Client: What surface of the target does the binder cover?

Consultant: On large ribosomal subunit protein uL23 from an unclassified Maricaulis, it covers the N-terminal region, the end of a helix and the C-terminal tail.

Client: The target sequence is: MSVAARHYDVILSPVFTEKSTLLEEGKNAFYVPVSATKKEIKEAVEAIWAHEKKTVVAVNTIKIHGKVKRFRGMLGKRNDQKKAIVTFEDGKSLDLTGDF
The starting nanobody is: DVQLVESGGGLVQPGGSLRLSCAASGRSISYAASGWFRQAPGKEREFVVAINPKGKTKDAVSLEGRFTISRDNAKNTVYLQINSLRPEDTAVYYCASILFYSGRSPYPEEVYDYWGQGTLVTVSS

Folding the sequences together gives this model.
Amino acid sequence: MSVAARHYDVILSPVFTEKSTLLEEGKNAFYVPVSATKKEIKEAVEAIWAHEKKTVVAVNTIKIHGKVKRFRGMLGKRNDQKKAIVTFEDGKSLDLTGDF
Amino acid sequence: DVQLVESGGGLVQPGGSLRLSCAASGRSISYAASGWFRQAPGKEREFVVAINPKGKTKDAVSLEGRFTISRDNAKNTVYLQINSLRPEDTAVYYCASILFYSGRSPYPEEVYDYWGQGTLVTVSS
């Protein structure tokens, strides 16, 4: 039984270094494609972690602009990123770093 | 769309050792929990060992620590080291992955999103 592949195209990776205050507020952060919509992010999180039976009530996105760097005397720019902060109805974050 | 391919199976003597590999493609497994299961002829598939993204491991108590999982993130590959092989270890060994781990139990098969096709280990009697 697998999650539809489109949802894994929306959620690229968890943000493991996110501040502990987000976790205490019932929130998690994820990297997503710049083009990802809040609806797509909500649906993907709910599908990927369906076993947790969580309902997403808010998605806040933050676009992170790429830094300009020189390469052999020429300027280059890293790709832009998008971070999604997801808030759950029950006020409890996903335990992405928990023990077995 | 992760693909898992096991390799390294074969015929071994009792008391020997074997290392199985599980190469993942399509996506990084550095955020995944990965596990090994096995299915002996006529038996149900059973949990062997798992590793989480932080490197913590759980193994089946009945296997007495003879099975060690490890991961090489640079090669996107998970390994199973099997020591002190016994004839009852004869089985098809399967690699499995929970792509985005969330602190759940690694024992049930249903928590794993992706599975390899398996590699046969035969321990001569």
How should I read your answers?

Consultant: Numbering is sequential along each chain, with no antibody scheme. All structures and outcomes are computed, not measured. Each trial alters the incumbent, the best design so far.

Client: The first trial makes F100T and S102K in CDR3. What happens?

Consultant: A large predicted loss. Binder F100 lies against target Y8, I11 through P14, I48 and W49, while S102 hydrogen-bonds to target H51 and E52. The variant has no reliable placement. Threonine may be too small and polar for that largely hydrophobic patch, but lysine could share the blame.

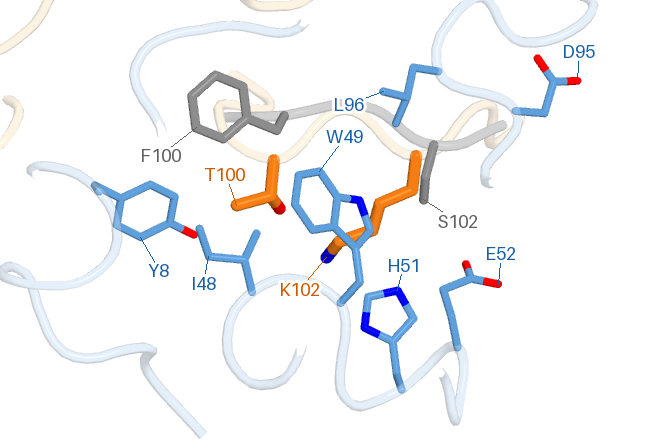
F100T and S102K near target Y8, W49, H51 and E52, with old side chains gray, new ones orange and target residues blue. Here and below, any dashes link polar atoms that lie close in one sampled model; only those that persist from model to model count as bonds in the text.

Client: And S102Y with Y107R, both in CDR3?

Consultant: Predicted binding is about level, so the incumbent stays. Tyrosine trades serine's hydrogen bonds for packing against target W49 and H51. Binder Y101 gains target G98, while binder F100 loses its I48 contact and backbone bond to W49. These shifts may cancel. Neither residue at 107 touches the target steadily.

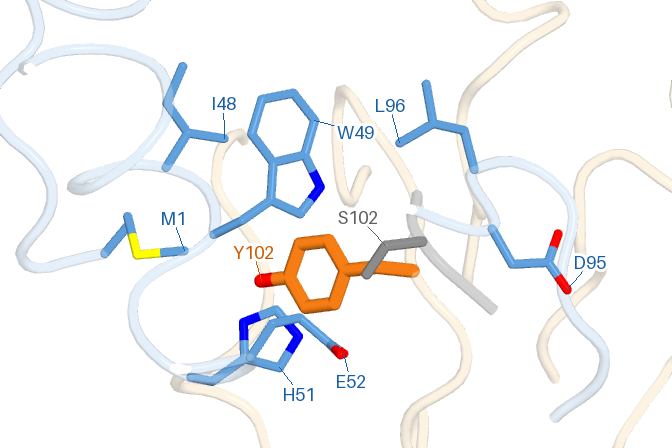
S102Y beside target W49, H51 and E52.

Client: What about Y31L in CDR1 with A50I in CDR2?

Consultant: The modelled interaction gets weaker. Binder Y31 rests on target P14 and F16, and A50 on target F100; afterwards the pose is uncertain. Losing a ring suited to proline and phenylalanine could matter, as could crowding from isoleucine.

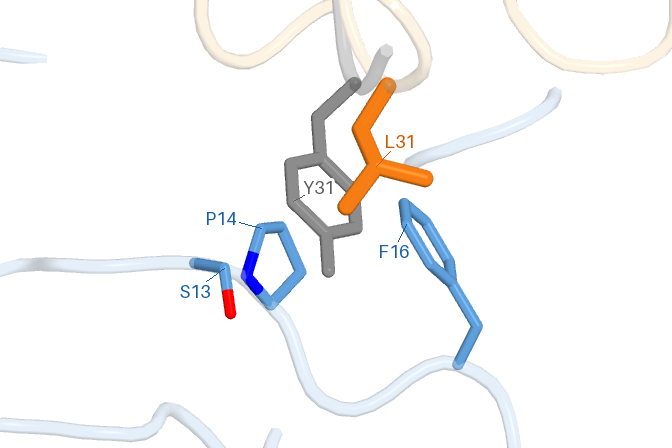
Y31L beside target S13, P14 and F16.

Client: S102E alone?

Consultant: It is computed to be unfavorable. No dependable pose emerges, but glutamate would put negative charge where serine bonds to target E52, so repulsion is plausible.

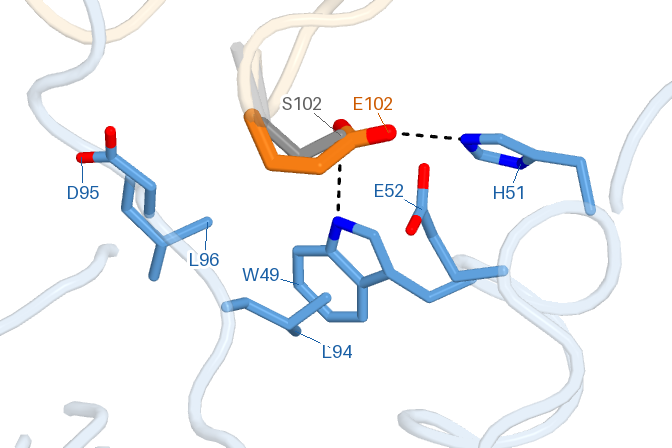
S102E near target W49, H51 and E52.

Client: N52S in CDR2 with P106S in CDR3?

Consultant: Predicted binding hardly moves, and neither is kept. Both original residues touch target F100. Serine 52 preserves that and hydrogen-bonds to target D99, while serine 106 loses steady contact. Binder K54 and Y101 gain packing on the tail, but K56 loses its salt bridge to D99, perhaps an even exchange.

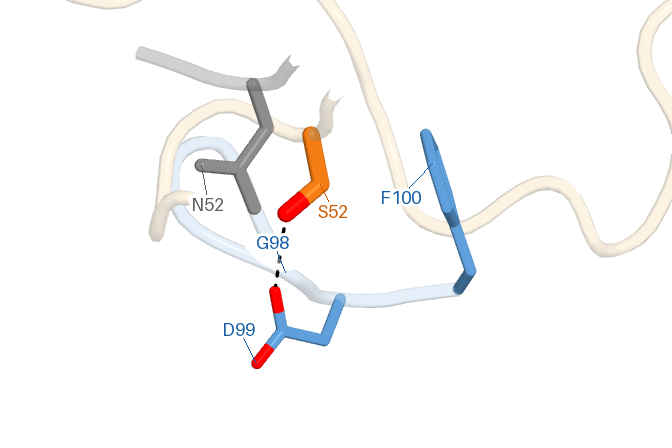
N52S beside target G98, D99 and F100.

Client: F100L in CDR3?

Consultant: This is predicted to bind better and becomes the incumbent. Leucine keeps target Y8, I11, I48 and W49, including the backbone bond to W49, but gives up L12 through P14. Less contact doesn't itself explain a gain; a smaller hydrophobic group may simply fit more comfortably.

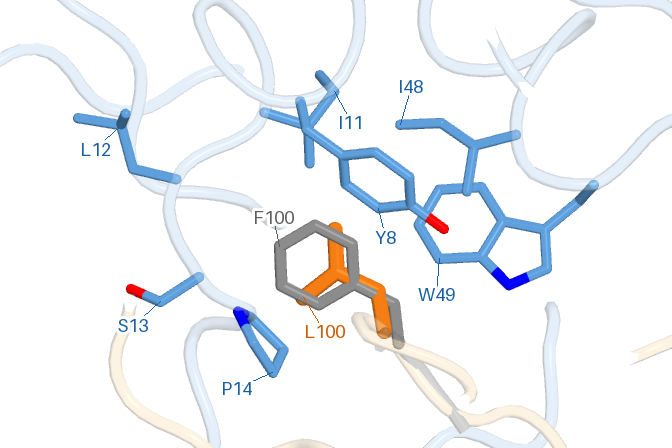
F100L among target Y8, I11, I48 and W49.

Client: I51E in CDR2 with S102K?

Consultant: The pair is less likely to bind, by the model. Binder I51 only grazes target F100, and S102 now hydrogen-bonds to target W49 and E52. The variant cannot be placed with confidence. Lysine again accompanies a loss, though a charge at 51 might disturb the nanobody's own packing.

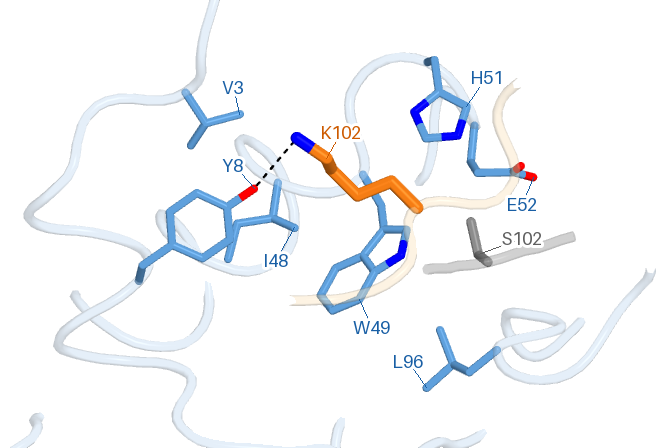
S102K near target W49, H51 and E52.

Client: Y101R in CDR3?

Consultant: The modelled interaction gets much weaker. Tyrosine packs against target F100 and hydrogen-bonds to the backbone of D99. With arginine the arrangement is unresolved, suggesting that a flexible, charged chain cannot replace the ring holding the tail.

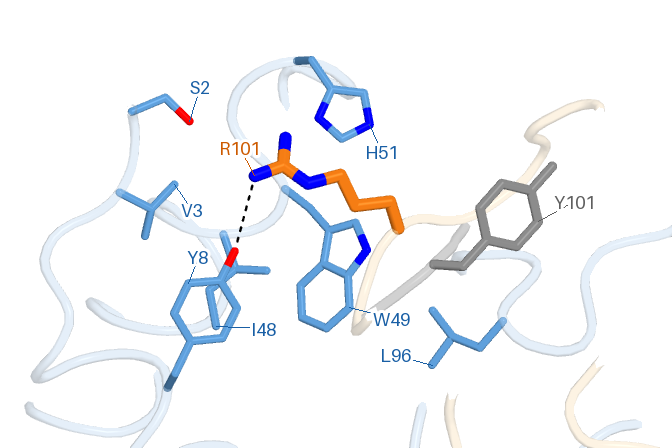
Y101R with target Y8, I48, W49 and H51.

Client: R104H and D113T, both in CDR3?

Consultant: A predicted gain, and both are carried forward. Histidine packs and bonds with target H51, as arginine does, and adds a hydrogen bond to the I48 backbone. Threonine still packs on target Y8, but swaps aspartate's bond there for one to the V3 backbone and reaches A5. Binder S102 gains contacts with target W49 and H51, while L100 loses I48 and G103 loses D95. Neutral, bond-forming side chains may suit these spots, but neither substitution can be credited alone.

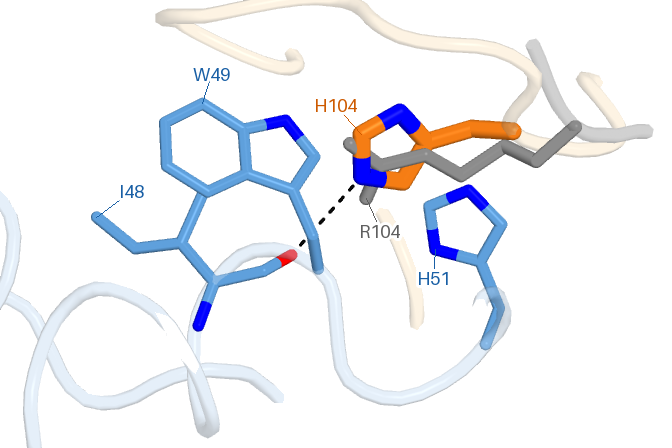
R104H near target I48, W49 and H51, with the old binder laid onto the new pose.

Client: L100I with S102N in that same loop?

Consultant: The modelled interaction gets stronger, making this the incumbent. Isoleucine keeps target Y8 and W49, exchanges I11 for P14, and drops the backbone bond to W49. Asparagine leaves serine's contacts with target D95 and L96, packs against I48, W49 and H51, and bonds to the I48 backbone, while binder H104 loses its hydrogen bonds. The short amide seems suited to this helix end, though its share of the gain is unknown.

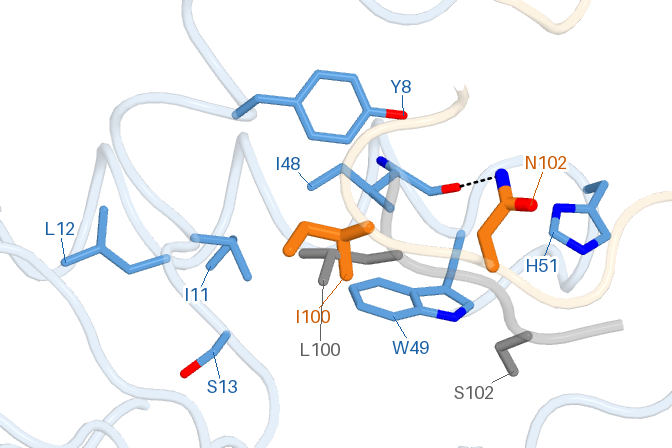
L100I and S102N among target Y8, I48, W49 and H51.

Client: T113A?

Consultant: It is computed to be strongly unfavorable. Alanine still touches target A5 and Y8 but has no hydroxyl to bond with the V3 backbone. That bond probably helps secure the target's N-terminus.

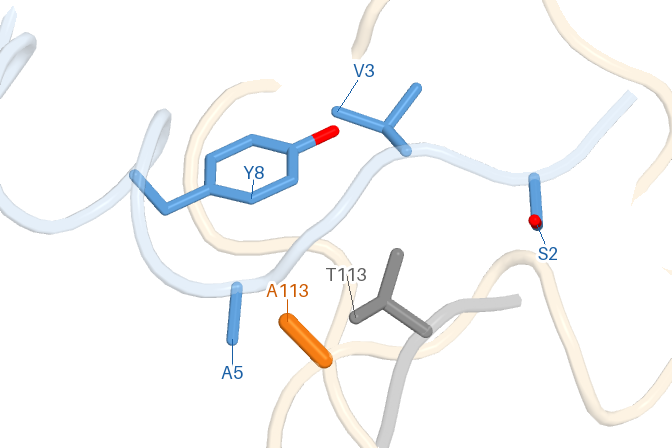
T113A beside target V3, A5 and Y8.

Client: N52S with L99Y in CDR3?

Consultant: The design is predicted to bind much worse. Serine keeps target F100 and adds bonds to G98 and D99, while tyrosine, like leucine, packs on target Y8. Binder R27 gains a salt bridge to target D9 but loses its bond to the L12 backbone. These contacts don't readily explain so large a loss.

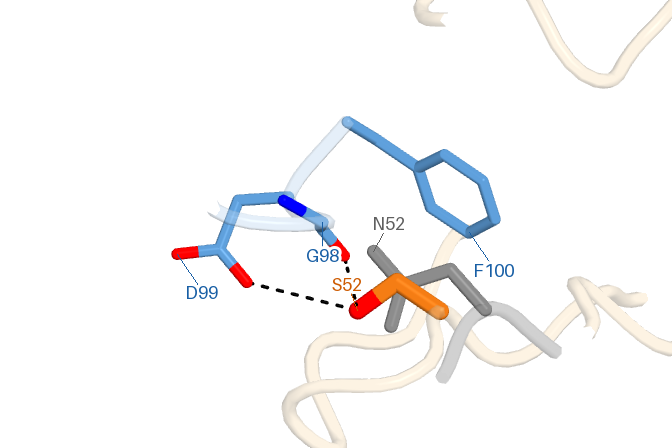
N52S alongside target G98, D99 and F100.

Client: K54F in CDR2 with I98S in CDR3?

Consultant: The predicted loss is large. Binder K54 only brushes target T97 and G98, and I98 brushes Y8. With no trustworthy pose for the variant, the cause is unclear; isoleucine may support the loop's shape.

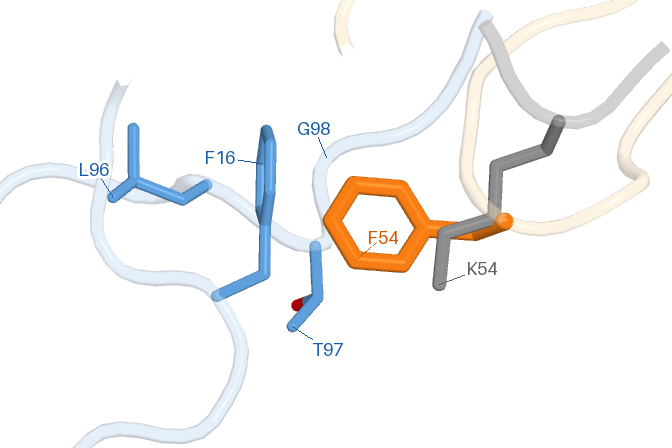
K54F near target F16, T97 and G98.

Client: I51F in CDR2 with V111T in CDR3?

Consultant: They make binding much less likely, by the model. Position 51 still grazes target F100, position 111 loses a faint contact with target S2, and binder Y101 gains packing on D99. Such small shifts leave the result unexplained.

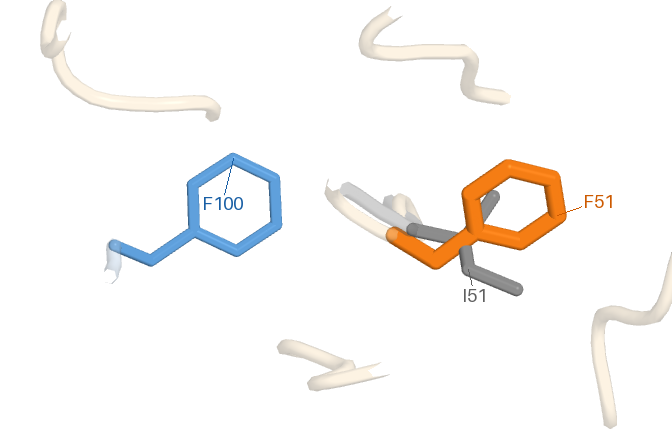
I51F near target F100.

Client: N102Y?

Consultant: A large predicted loss follows. Tyrosine keeps target W49 and reaches L94 and L96, but abandons I48 and H51, hydrogen bonds included. The earlier, neutral trial with tyrosine here started from serine, so asparagine probably provides something neither of them does.

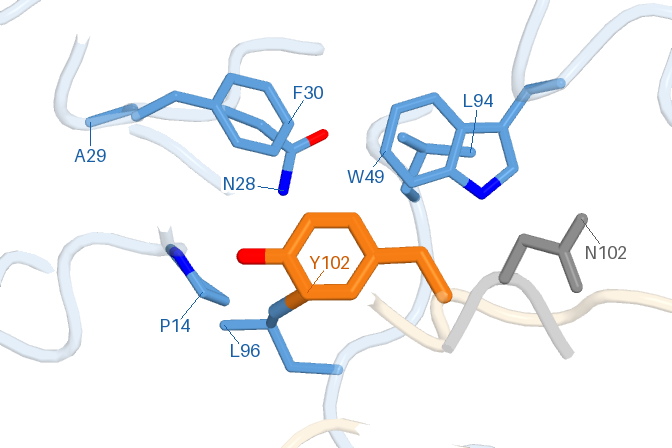
N102Y near target W49, L94 and L96.

Client: N52S with N102Q?

Consultant: The modelled interaction becomes far weaker. Serine again touches target F100 and bonds to D99. Glutamine retains W49 packing and the backbone bond to H51, but loses I48 and the packing on H51. Its extra methylene may misplace the amide, although N52S could contribute.

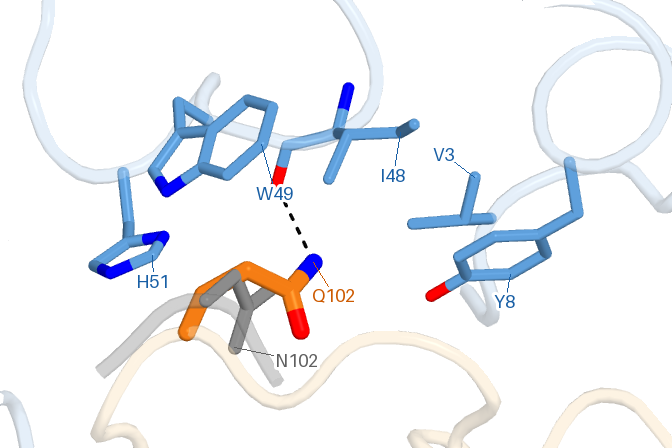
N102Q near target I48, W49 and H51.

Client: Which design is best overall?

Consultant: The one carrying F100I, S102N, R104H and D113T. It is predicted to bind far better than the start, with a confidently modelled interface.
Its sequence is: DVQLVESGGGLVQPGGSLRLSCAASGRSISYAASGWFRQAPGKEREFVVAINPKGKTKDAVSLEGRFTISRDNAKNTVYLQINSLRPEDTAVYYCASILIYNGHSPYPEEVYTYWGQGTLVTVSS

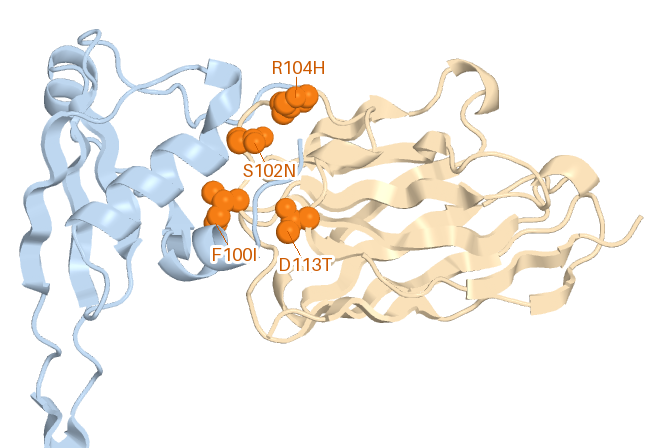
The final complex, with the target pale blue, the binder pale orange and side chains differing from the start as orange spheres.

Client: What does this target want from a binder?

Consultant: The predictions favor a medium-sized aliphatic side chain at binder 100, against target Y8 and W49. At the helix end they favor asparagine at 102, bonding to the target I48 backbone, with H104 resting on target H51. They also favor threonine's hydroxyl at 113 for the target V3 backbone, and tyrosine at 101 for the tail, where binder A50, N52, K58 and P106 also surround target F100. Binder R27 bonds to the backbone of target Y8, I11 and L12, though it is never varied, and Y31 covers P14 and F16.

They disfavor arginine at 101, alanine at 113, and glutamate or tyrosine in place of the incumbent residue at 102, tyrosine being costly only against asparagine. Lysine or glutamine at 102, threonine at 100, and substitutions at 31, 50, 51, 54, 98, 99 and 111 also warrant caution, though their predicted losses all come from pairs.